# Shaping a minibinder for an Rrf2 family regulator

The target was a bacterial Rrf2 family transcriptional regulator.

Target sequence: MLGKTTEYAIRSLVYIYIQNLKGERPGFKEIARNIDSPEGFTGKVLQIVTRAGLVSSMKGRGGGFFFDNSEKSLSLLEVINVTEGQEFFHKCGFGLKSCDAQNPCPMHDEYVAVRQSFYSLVNRLTIQSLASKVSQNKAVLKRLEITESSID

Starting binder sequence: NPDTLDGLIEELERRGKNYMSEKALEELRKLLYEKAKSNEELVELLKDLLSQPMPDDDVDVKAYEAMHDRMERVIEIVKNQ

Predicted structure:
């Protein structure tokens, strides 16, 4: 449902917020390492969300990525609108370029219900609420290594 | 030397940072050393991969995403050898 650009954007923003709460401003290389994503791709993703105003950056010593206003939350819907575009929630689930009431795909009615539920979810969830779960060890930003498996 | 397995892997790691995570590059390197010594098809796959143009900074993020997805498929192919 979501592309890799959106996945890495959300994971990067959550990581940035967690580090900002600790008084740290991570650079893109640190971000990529900690979310297990490519450096170059992550840098490009961060350029997009910064240009859209979802997060700020500063160059030089003491610089990095940060949120300007600690009292303002950032919804996942806002991120998806930037990374997937405004048309994302109008896409057909059957693979047609678009669906409308005059030319529905075979799954139109059922898909609309699923899409609306997903829209409600991402409108409710925020980068900050996800960061809280990660900080409480109730969620992760990358796959955990199964070292016992690797040893066996 | 770009004609040796070592040279090809070094070039892959140098160019692959943009499209693969550090862990994925390490995994691929290990798999290639393990499996490519006696598998000329894997060596040719690596040469073909490295012959392709890389997106520059001015290309759409979709090009980065496509190459990332391709590299993930390459890892799965090598694993199944």
């Amino acid at each position: 449902m979501l592309g890799k650009t959106t996945e890495y954007a959300i994971r990067s923003l959550v990581y940035i917020y967690i580090q900002n709460l600790k008084g740290e401003r991570p650079g893109f290389k640190e971000i990529a390492r900690n979310i297990d994503s490519p450096e170059g791709f992550t840098g490009k993703v961060l350029q997009i969300v910064t240009r859209a105003g979802l997060v700020s950056s500063m160059k030089g010593r003491g610089g990095g990525f940060f949120f300007d206003n600690s009292e303002k939350s950032l919804s996942l819907l806002e991120v998806i609108n930037v990374t997937e575009g405004q048309e994302f929630f109008h896409k057909c689930g059957f693979g047609l370029k678009s669906c409308d009431a005059q030319n529905p795909c075979p799954m139109h009615d059922e898909y609309v219900a699923v899409r609306q539920s997903f829209y409600s979810l991402v409108n409710r969830l925020t980068i900050q609420s996800l960061a809280s779960k990660v900080s409480q060890n109730k969620a992760v930003l990358k796959r955990l290594e199964i070292t016992e498996s690797s040893i066996d | 030397n770009p004609d040796t397995l070592d040279g090809l892997i070094e070039e892959l790691e140098r160019r692959g940072k943009n499209y693969m995570s550090e862990k994925a590059l390490e995994e691929l390197r290990k798999l290639l050393y393990e499996k490519a010594k006696s598998n000329e098809e894997l060596v040719e796959l690596l040469k073909d991969l490295l012959s392709q143009p890389m997106p520059d900074d001015d290309v759409d993020v979709k090009a980065y995403e496509a190459m990332h997805d391709r590299m993930e498929r390459v890892i799965e192919i090598v694993k199944n050898q």

All structures and binding effects described here were predicted by computation, and none was measured.

## Helix 4 and the turn between helices 1 and 2

The first design made two mutations in binder helix 4, V61M and Y64W. V61 had rested against target F41, K44 and I48, and Y64 against target G40, F41 and K44. The variant was predicted to bind about as well as the starting sequence, which remained the incumbent, or best design so far. M61 also reached target T5, and binder E65 gained a hydrogen bond to that residue's backbone, but W64 lost target K44. The gains and the loss may have cancelled.

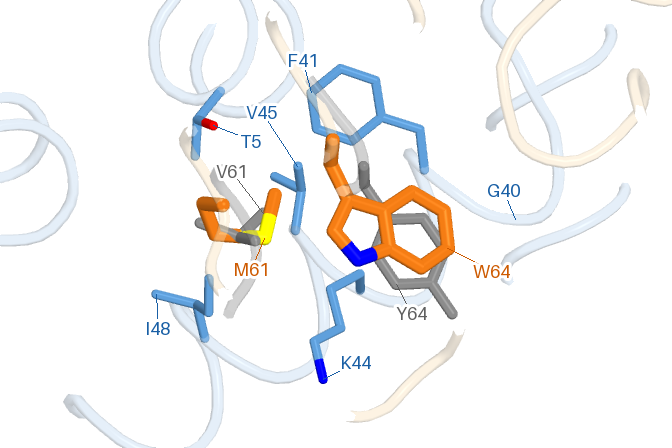
V61M and Y64W beside target T5, G40, F41, K44 and I48, with old side chains gray, new ones orange and target residues blue. Dashes in these pictures mark polar contacts in a single prediction; a bond that most other predictions lack is treated as absent in the text.

The next design combined Y19F and K23S. Binder Y19, in helix 1, had grazed target P38. Binder K23, in helix 2, had lain against target D36 and formed a salt bridge with target E145, close to the like charge of target K142. Modelled in complex, the variant seemed a stronger binder and became the incumbent. F19 still only grazed the proline, while S23 gave up the salt bridge and hydrogen-bonded to target D36. A short polar contact free of charge repulsion may have suited this site, although neither mutation was tested alone.

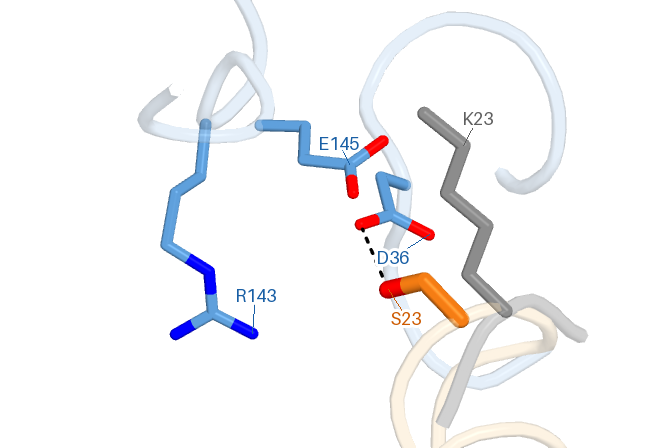
K23S with target D36, R143 and E145.

N18L and Y64F followed. Binder N18 had sat against target G40 and shared a main-chain hydrogen bond with target F41, while Y64 touched both and target K44. The computed outcome was a binder likely far looser than the incumbent, and the pair was discarded. No reliable bound arrangement emerged. Each mutation removed a polar group, but there were no dependable contacts to show whether either loss mattered.

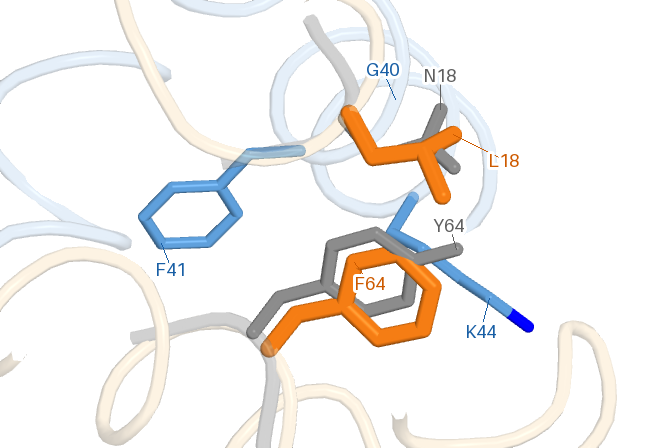
N18L and Y64F with target G40, F41 and K44.

## The loop beside target K44

V59A shortened a side chain in the binder loop before helix 4, where the backbone of V59 had hydrogen-bonded to target K44. The predicted effect on binding was strongly favorable, and the mutation was carried forward. A59 made the same backbone bond, so the contacts did not explain the gain. Valine branches close to the main chain and restricts its shape, and the smaller alanine may have let the loop settle with less strain.

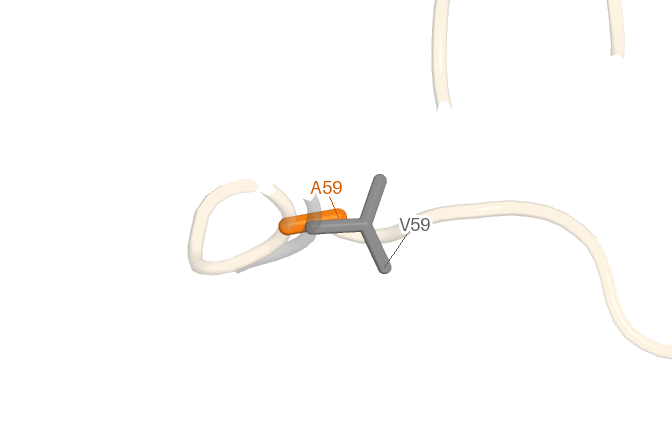
V59A, with no target residue near enough to be drawn.

K17L was then paired with A59Q. Both binder residues had used their backbones, K17 bonding to the main chain of target E39 and A59 to target K44. Set against the incumbent, the variant's predicted affinity came out far behind. L17 added packing against target E39 and a main-chain bond to target G40, but Q59 only brushed target K44. Binder N18 and S23 also lost hydrogen bonds, to target G40 and D36 respectively. These scattered losses plausibly outweighed the local gain.

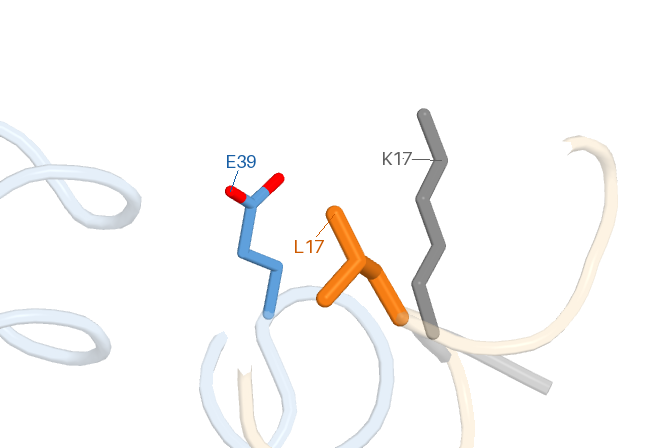
K17L next to target E39.

Another design introduced D57E and D69N. The backbone of binder D57, in the loop, had bonded to target K44, and D69, in helix 4, had scarcely reached target K4. The variant was predicted to bind the target better, and both mutations entered the incumbent. Contacts at the two positions were unchanged and offered no explanation. The longer acid or the removal of a negative charge might have helped, but their effects could not be separated.

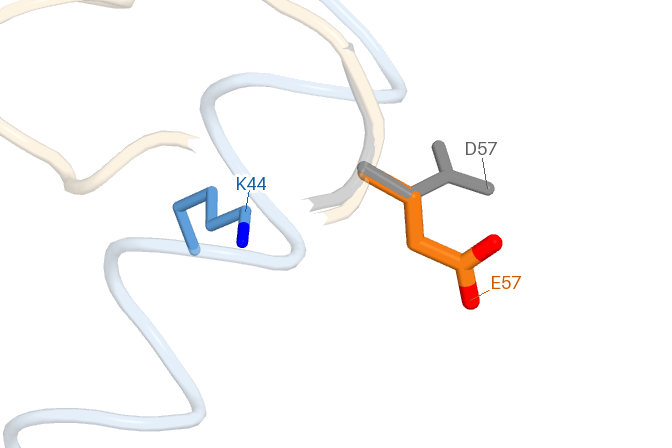
D57E next to target K44.

## The end of helix 1, near target P38

N18F and M20Y placed aromatic rings at the end of binder helix 1 and in the following loop. N18 had contacted target G40 and F41, and M20 had lightly touched target P38. In the model, the variant seemed a much weaker binder, and the incumbent stood. It could not be placed on the target with confidence. Two rings may have crowded the turn, although no trustworthy structure supported that inference.

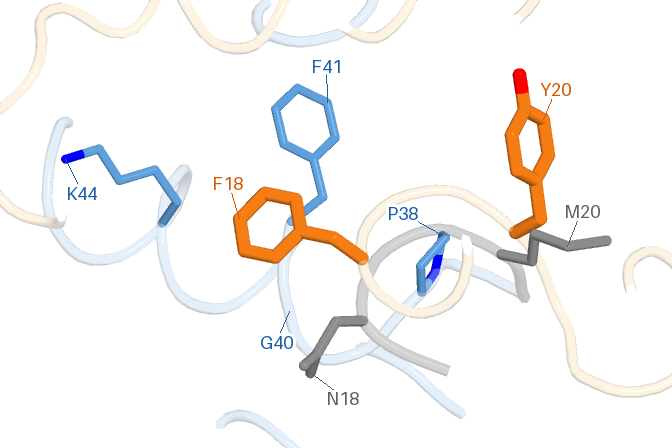
N18F and M20Y with target P38, G40, F41 and K44.

F19E, made alone, put an acid where the binder's phenylalanine had skimmed target P38. The prediction pointed to far looser binding than the incumbent's, and no dependable complex was found. Such a large effect from so marginal a contact suggested a structural role. The ring may have helped hold this end of the helix in shape, a task poorly suited to a charged side chain.

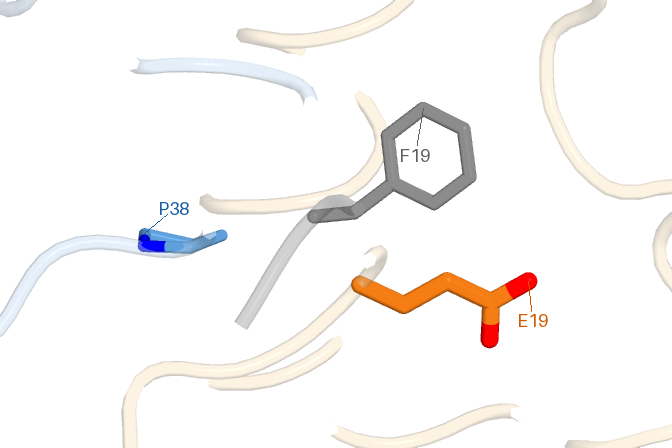
F19E next to target P38.

F19Y restored the original tyrosine near target P38 and was accompanied by H68D. Binder H68, in helix 4, had nestled among target K4, Y8, P38 and F41, hydrogen-bonding to Y8. The computed effect was unfavorable for binding, and neither mutation was kept. D68 retained the hydrogen bond and formed a salt bridge with target K4, but stopped packing against target Y8 and P38. Binder N18 and N69 gained contacts too. The additions perhaps failed to replace the histidine ring, though the tyrosine could also have contributed.

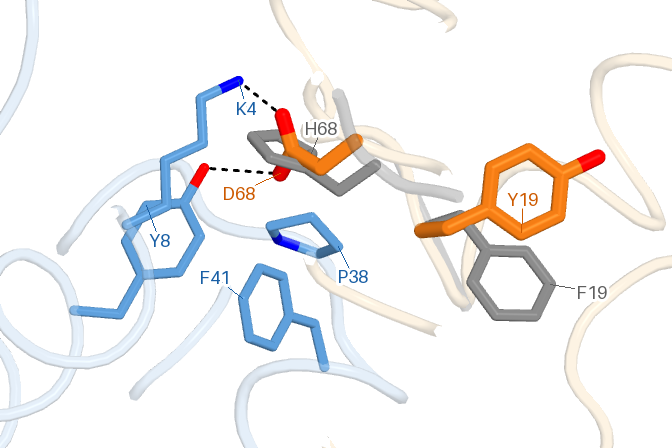
H68D and F19Y with target K4, Y8, P38 and F41.

M20K and A59T altered two binder loops, where M20 had been at the fringe of target P38 and the A59 backbone had bonded to target K44. The variant's expected affinity fell far behind the incumbent's. Its position on the target was uncertain, leaving no contacts to interpret. A charge at a formerly hydrophobic position and the return of a valine-like branch were both possible causes.

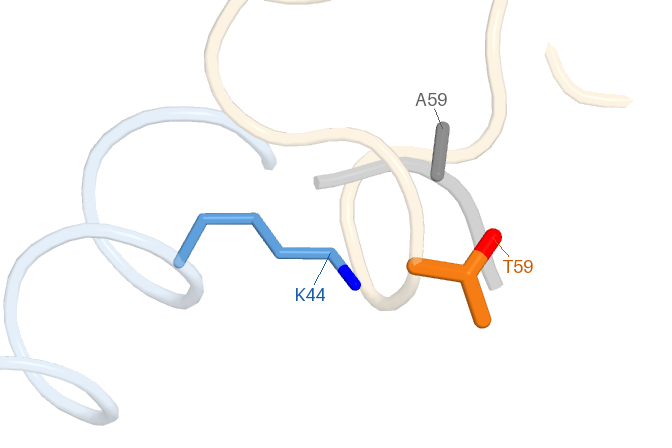
A59T near target K44, with the variant laid onto the earlier design's pose.

## Helix 4 near target K4, and the preceding loop

E57K reversed a charge in the binder loop, and N69F added a ring to helix 4. E57 had made a backbone bond to target K44, while N69 had hardly touched target K4. The variant was predicted to bind far worse and was set aside. The binder adopted a different pose, with F69 against target K4, Y8, P38 and F41 and K57 lacking a lasting partner. Repulsion from target K44, or the new ring competing for the surface used by binder H68, could have driven the shift.

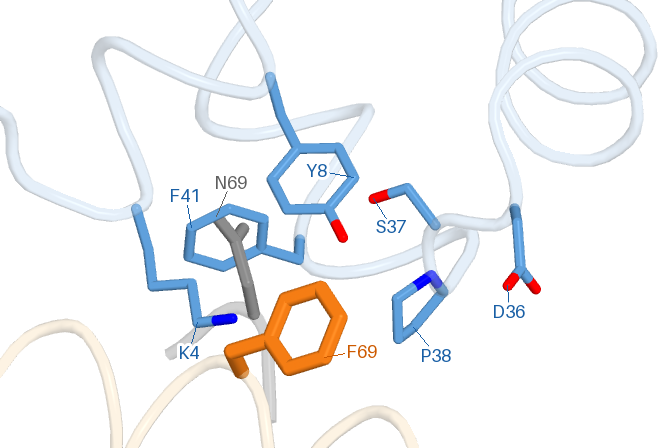
N69F with target K4, Y8, P38 and F41, with the old binder laid onto the new pose.

A59V and E72D came next. Binder A59 had bonded to target K44 through its backbone, and E72, in helix 4, had formed a salt bridge with target K4. Modelled with the target, this variant appeared a far weaker binder than the incumbent. V59 kept its bond, but D72 made only glancing contact, probably because aspartate was too short for the bridge. Since valine had already ranked well below alanine at position 59, the lost bridge could not take all the blame.

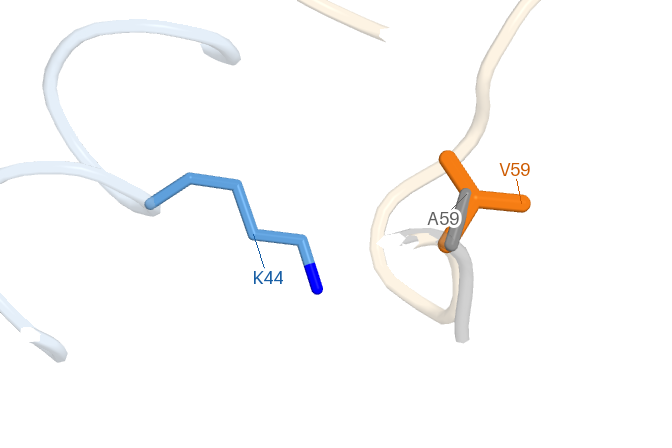
A59V near target K44.

## Main-chain contacts from target E39 to K44

K17F and F19W enlarged two residues of binder helix 1. K17 had shared a main-chain bond with target E39, and F19 had grazed target P38. The calculated outcome was a binder likely much looser than the incumbent. F17 kept its bond and leaned on target E39, while W19 remained peripheral. In helix 4, binder N69 settled against target K4, but H68 lost its hydrogen bond to target Y8. The added bulk may have disturbed the seating of that helix.

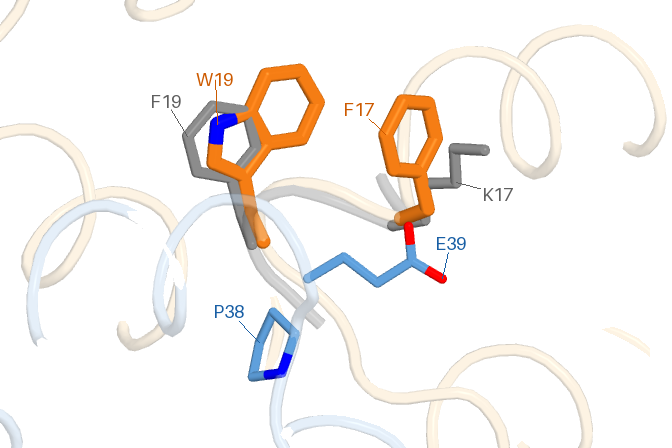
K17F and F19W with target P38 and E39.

K17M and N18Y changed the binder residues whose backbones had paired with those of target E39 and F41. The modelled effect on binding was unfavorable, leaving the incumbent in place. Both bonds survived, and Y18 added a main-chain bond to target G40, so the contacts did not account for the decline. This complex did accommodate a ring at position 18, which argued against size there as the sole cause of the earlier uncertain placements.

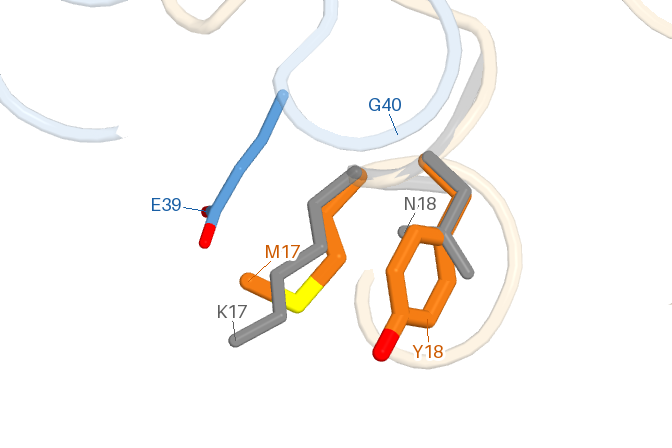
K17M and N18Y with target E39 and G40.

A59W was combined with V61Q. Binder A59 had supplied a backbone bond to target K44, and in the incumbent V61 lay against target T5, F41, K44 and I48. The variant's computed affinity came out far behind. W59 preserved its bond and binder N18 gained one to target G40, but Q61 lost touch with target F41 and K44. A polar amide probably fitted this largely nonpolar patch poorly, and tryptophan may also have burdened the loop.

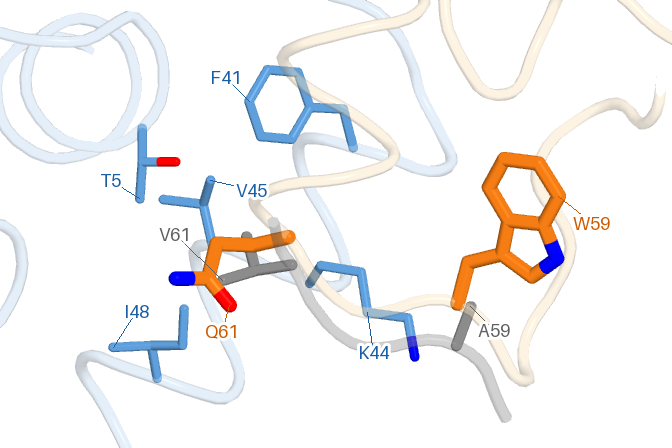
A59W and V61Q with target T5, F41, K44, V45 and I48.

F19Y returned, this time with A59E, at the binder positions that had skimmed target P38 and bonded to target K44. The variant was expected to bind worse than the incumbent. Both contacts persisted, leaving the cause unclear. E59 formed no salt bridge with the target lysine, and the result was consistent with a preference for phenylalanine at 19, alanine at 59, or both.

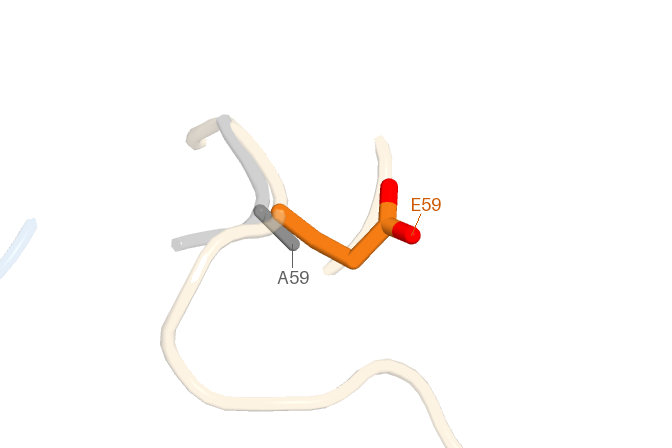
A59E, with no target residue within drawing range.

## The contacts around target D36

S21V changed a single residue between binder helices 1 and 2. S21 had hydrogen-bonded to target D36 and fitted against both D36 and S37. In the modelled complex, the variant seemed a much weaker binder, and it was not retained. V21 extended its packing to target P38 but had no hydroxyl for the bond. Binder S23 also lost its bonds to target D36, and E72 its bridge to target K4, although E65 now touched target G3. The small, polar serine apparently anchored a wider network.

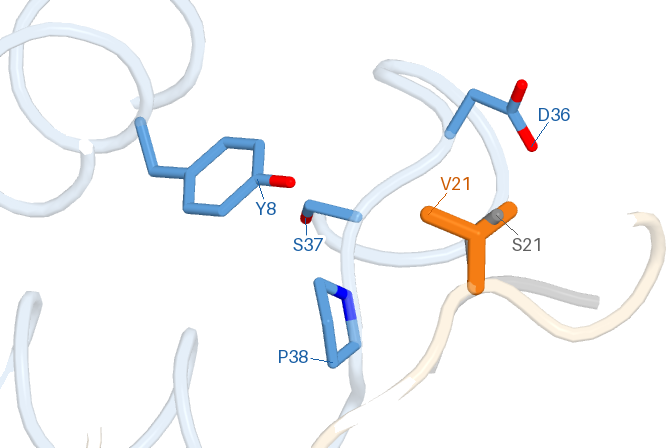
S21V with target Y8, D36, S37 and P38.

S23E was made together with D48E. Binder S23 had bonded to target D36 through both backbone and side chain, whereas D48, in helix 3, had no persistent target contact. The predicted outcome was a binder likely looser than the incumbent, and the pair was dropped. E23 lay against target D36 without those bonds, and E48 remained uninvolved. Repulsion between the neighboring acids and the lost bonds were the likeliest reasons, though S23E was not tested alone.

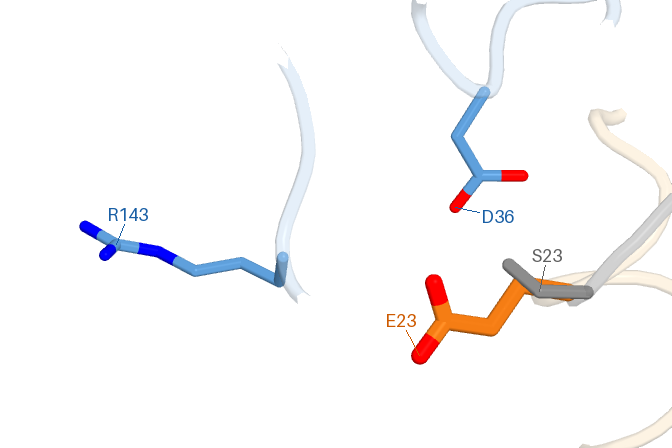
S23E with target D36 and R143.

## The whole interface

The best design overall carried Y19F, K23S, D57E, V59A and D69N. It was predicted to bind far better than the starting sequence, and its interface was modelled with confidence.

Final binder sequence: NPDTLDGLIEELERRGKNFMSESALEELRKLLYEKAKSNEELVELLKDLLSQPMPDEDADVKAYEAMHNRMERVIEIVKNQ

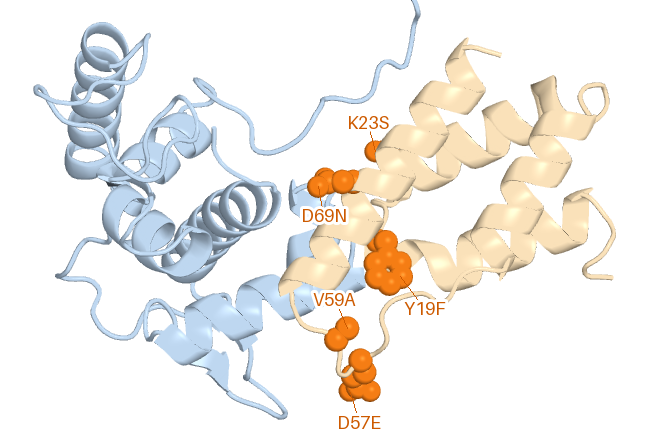
The final complex, with the target pale blue, the binder pale orange and side chains that differ from the start shown as orange spheres.

The predictions favored a binder whose helix 4 covered the surface around target F41 with a nonpolar residue at 61, an aromatic ring at 64 and histidine at 68, which also bonded to target Y8. Long acidic side chains bordered this patch, with binder E65 bonding to target T5 and the nearby backbone, and E72 reaching target K4. Opposite target D36, the preference was for small hydroxyl-bearing residues, binder S21 and S23.

Elsewhere the binder's main chain made the hydrogen bonds, from positions 17 and 18 to target E39 and F41, and from 57 and 59 to target K44. Side chains still mattered in these regions. Alanine at 59 had the clearest support, and the favored combination also held K17, N18, an acid at 57, and hydrophobic F19 and M20.

The predictions argued most directly against binder valine at 21 or 59 and glutamate at 19. With less certainty, because the mutations came in pairs, they also disfavored acids at 23 or 68, lysine at 20 or 57, glutamine at 61, a shorter acid at 72, and added bulk at 59, at 69 or around the end of helix 1. Extra contacts alone did not ensure better predicted binding, particularly when established hydrogen bonds were lost.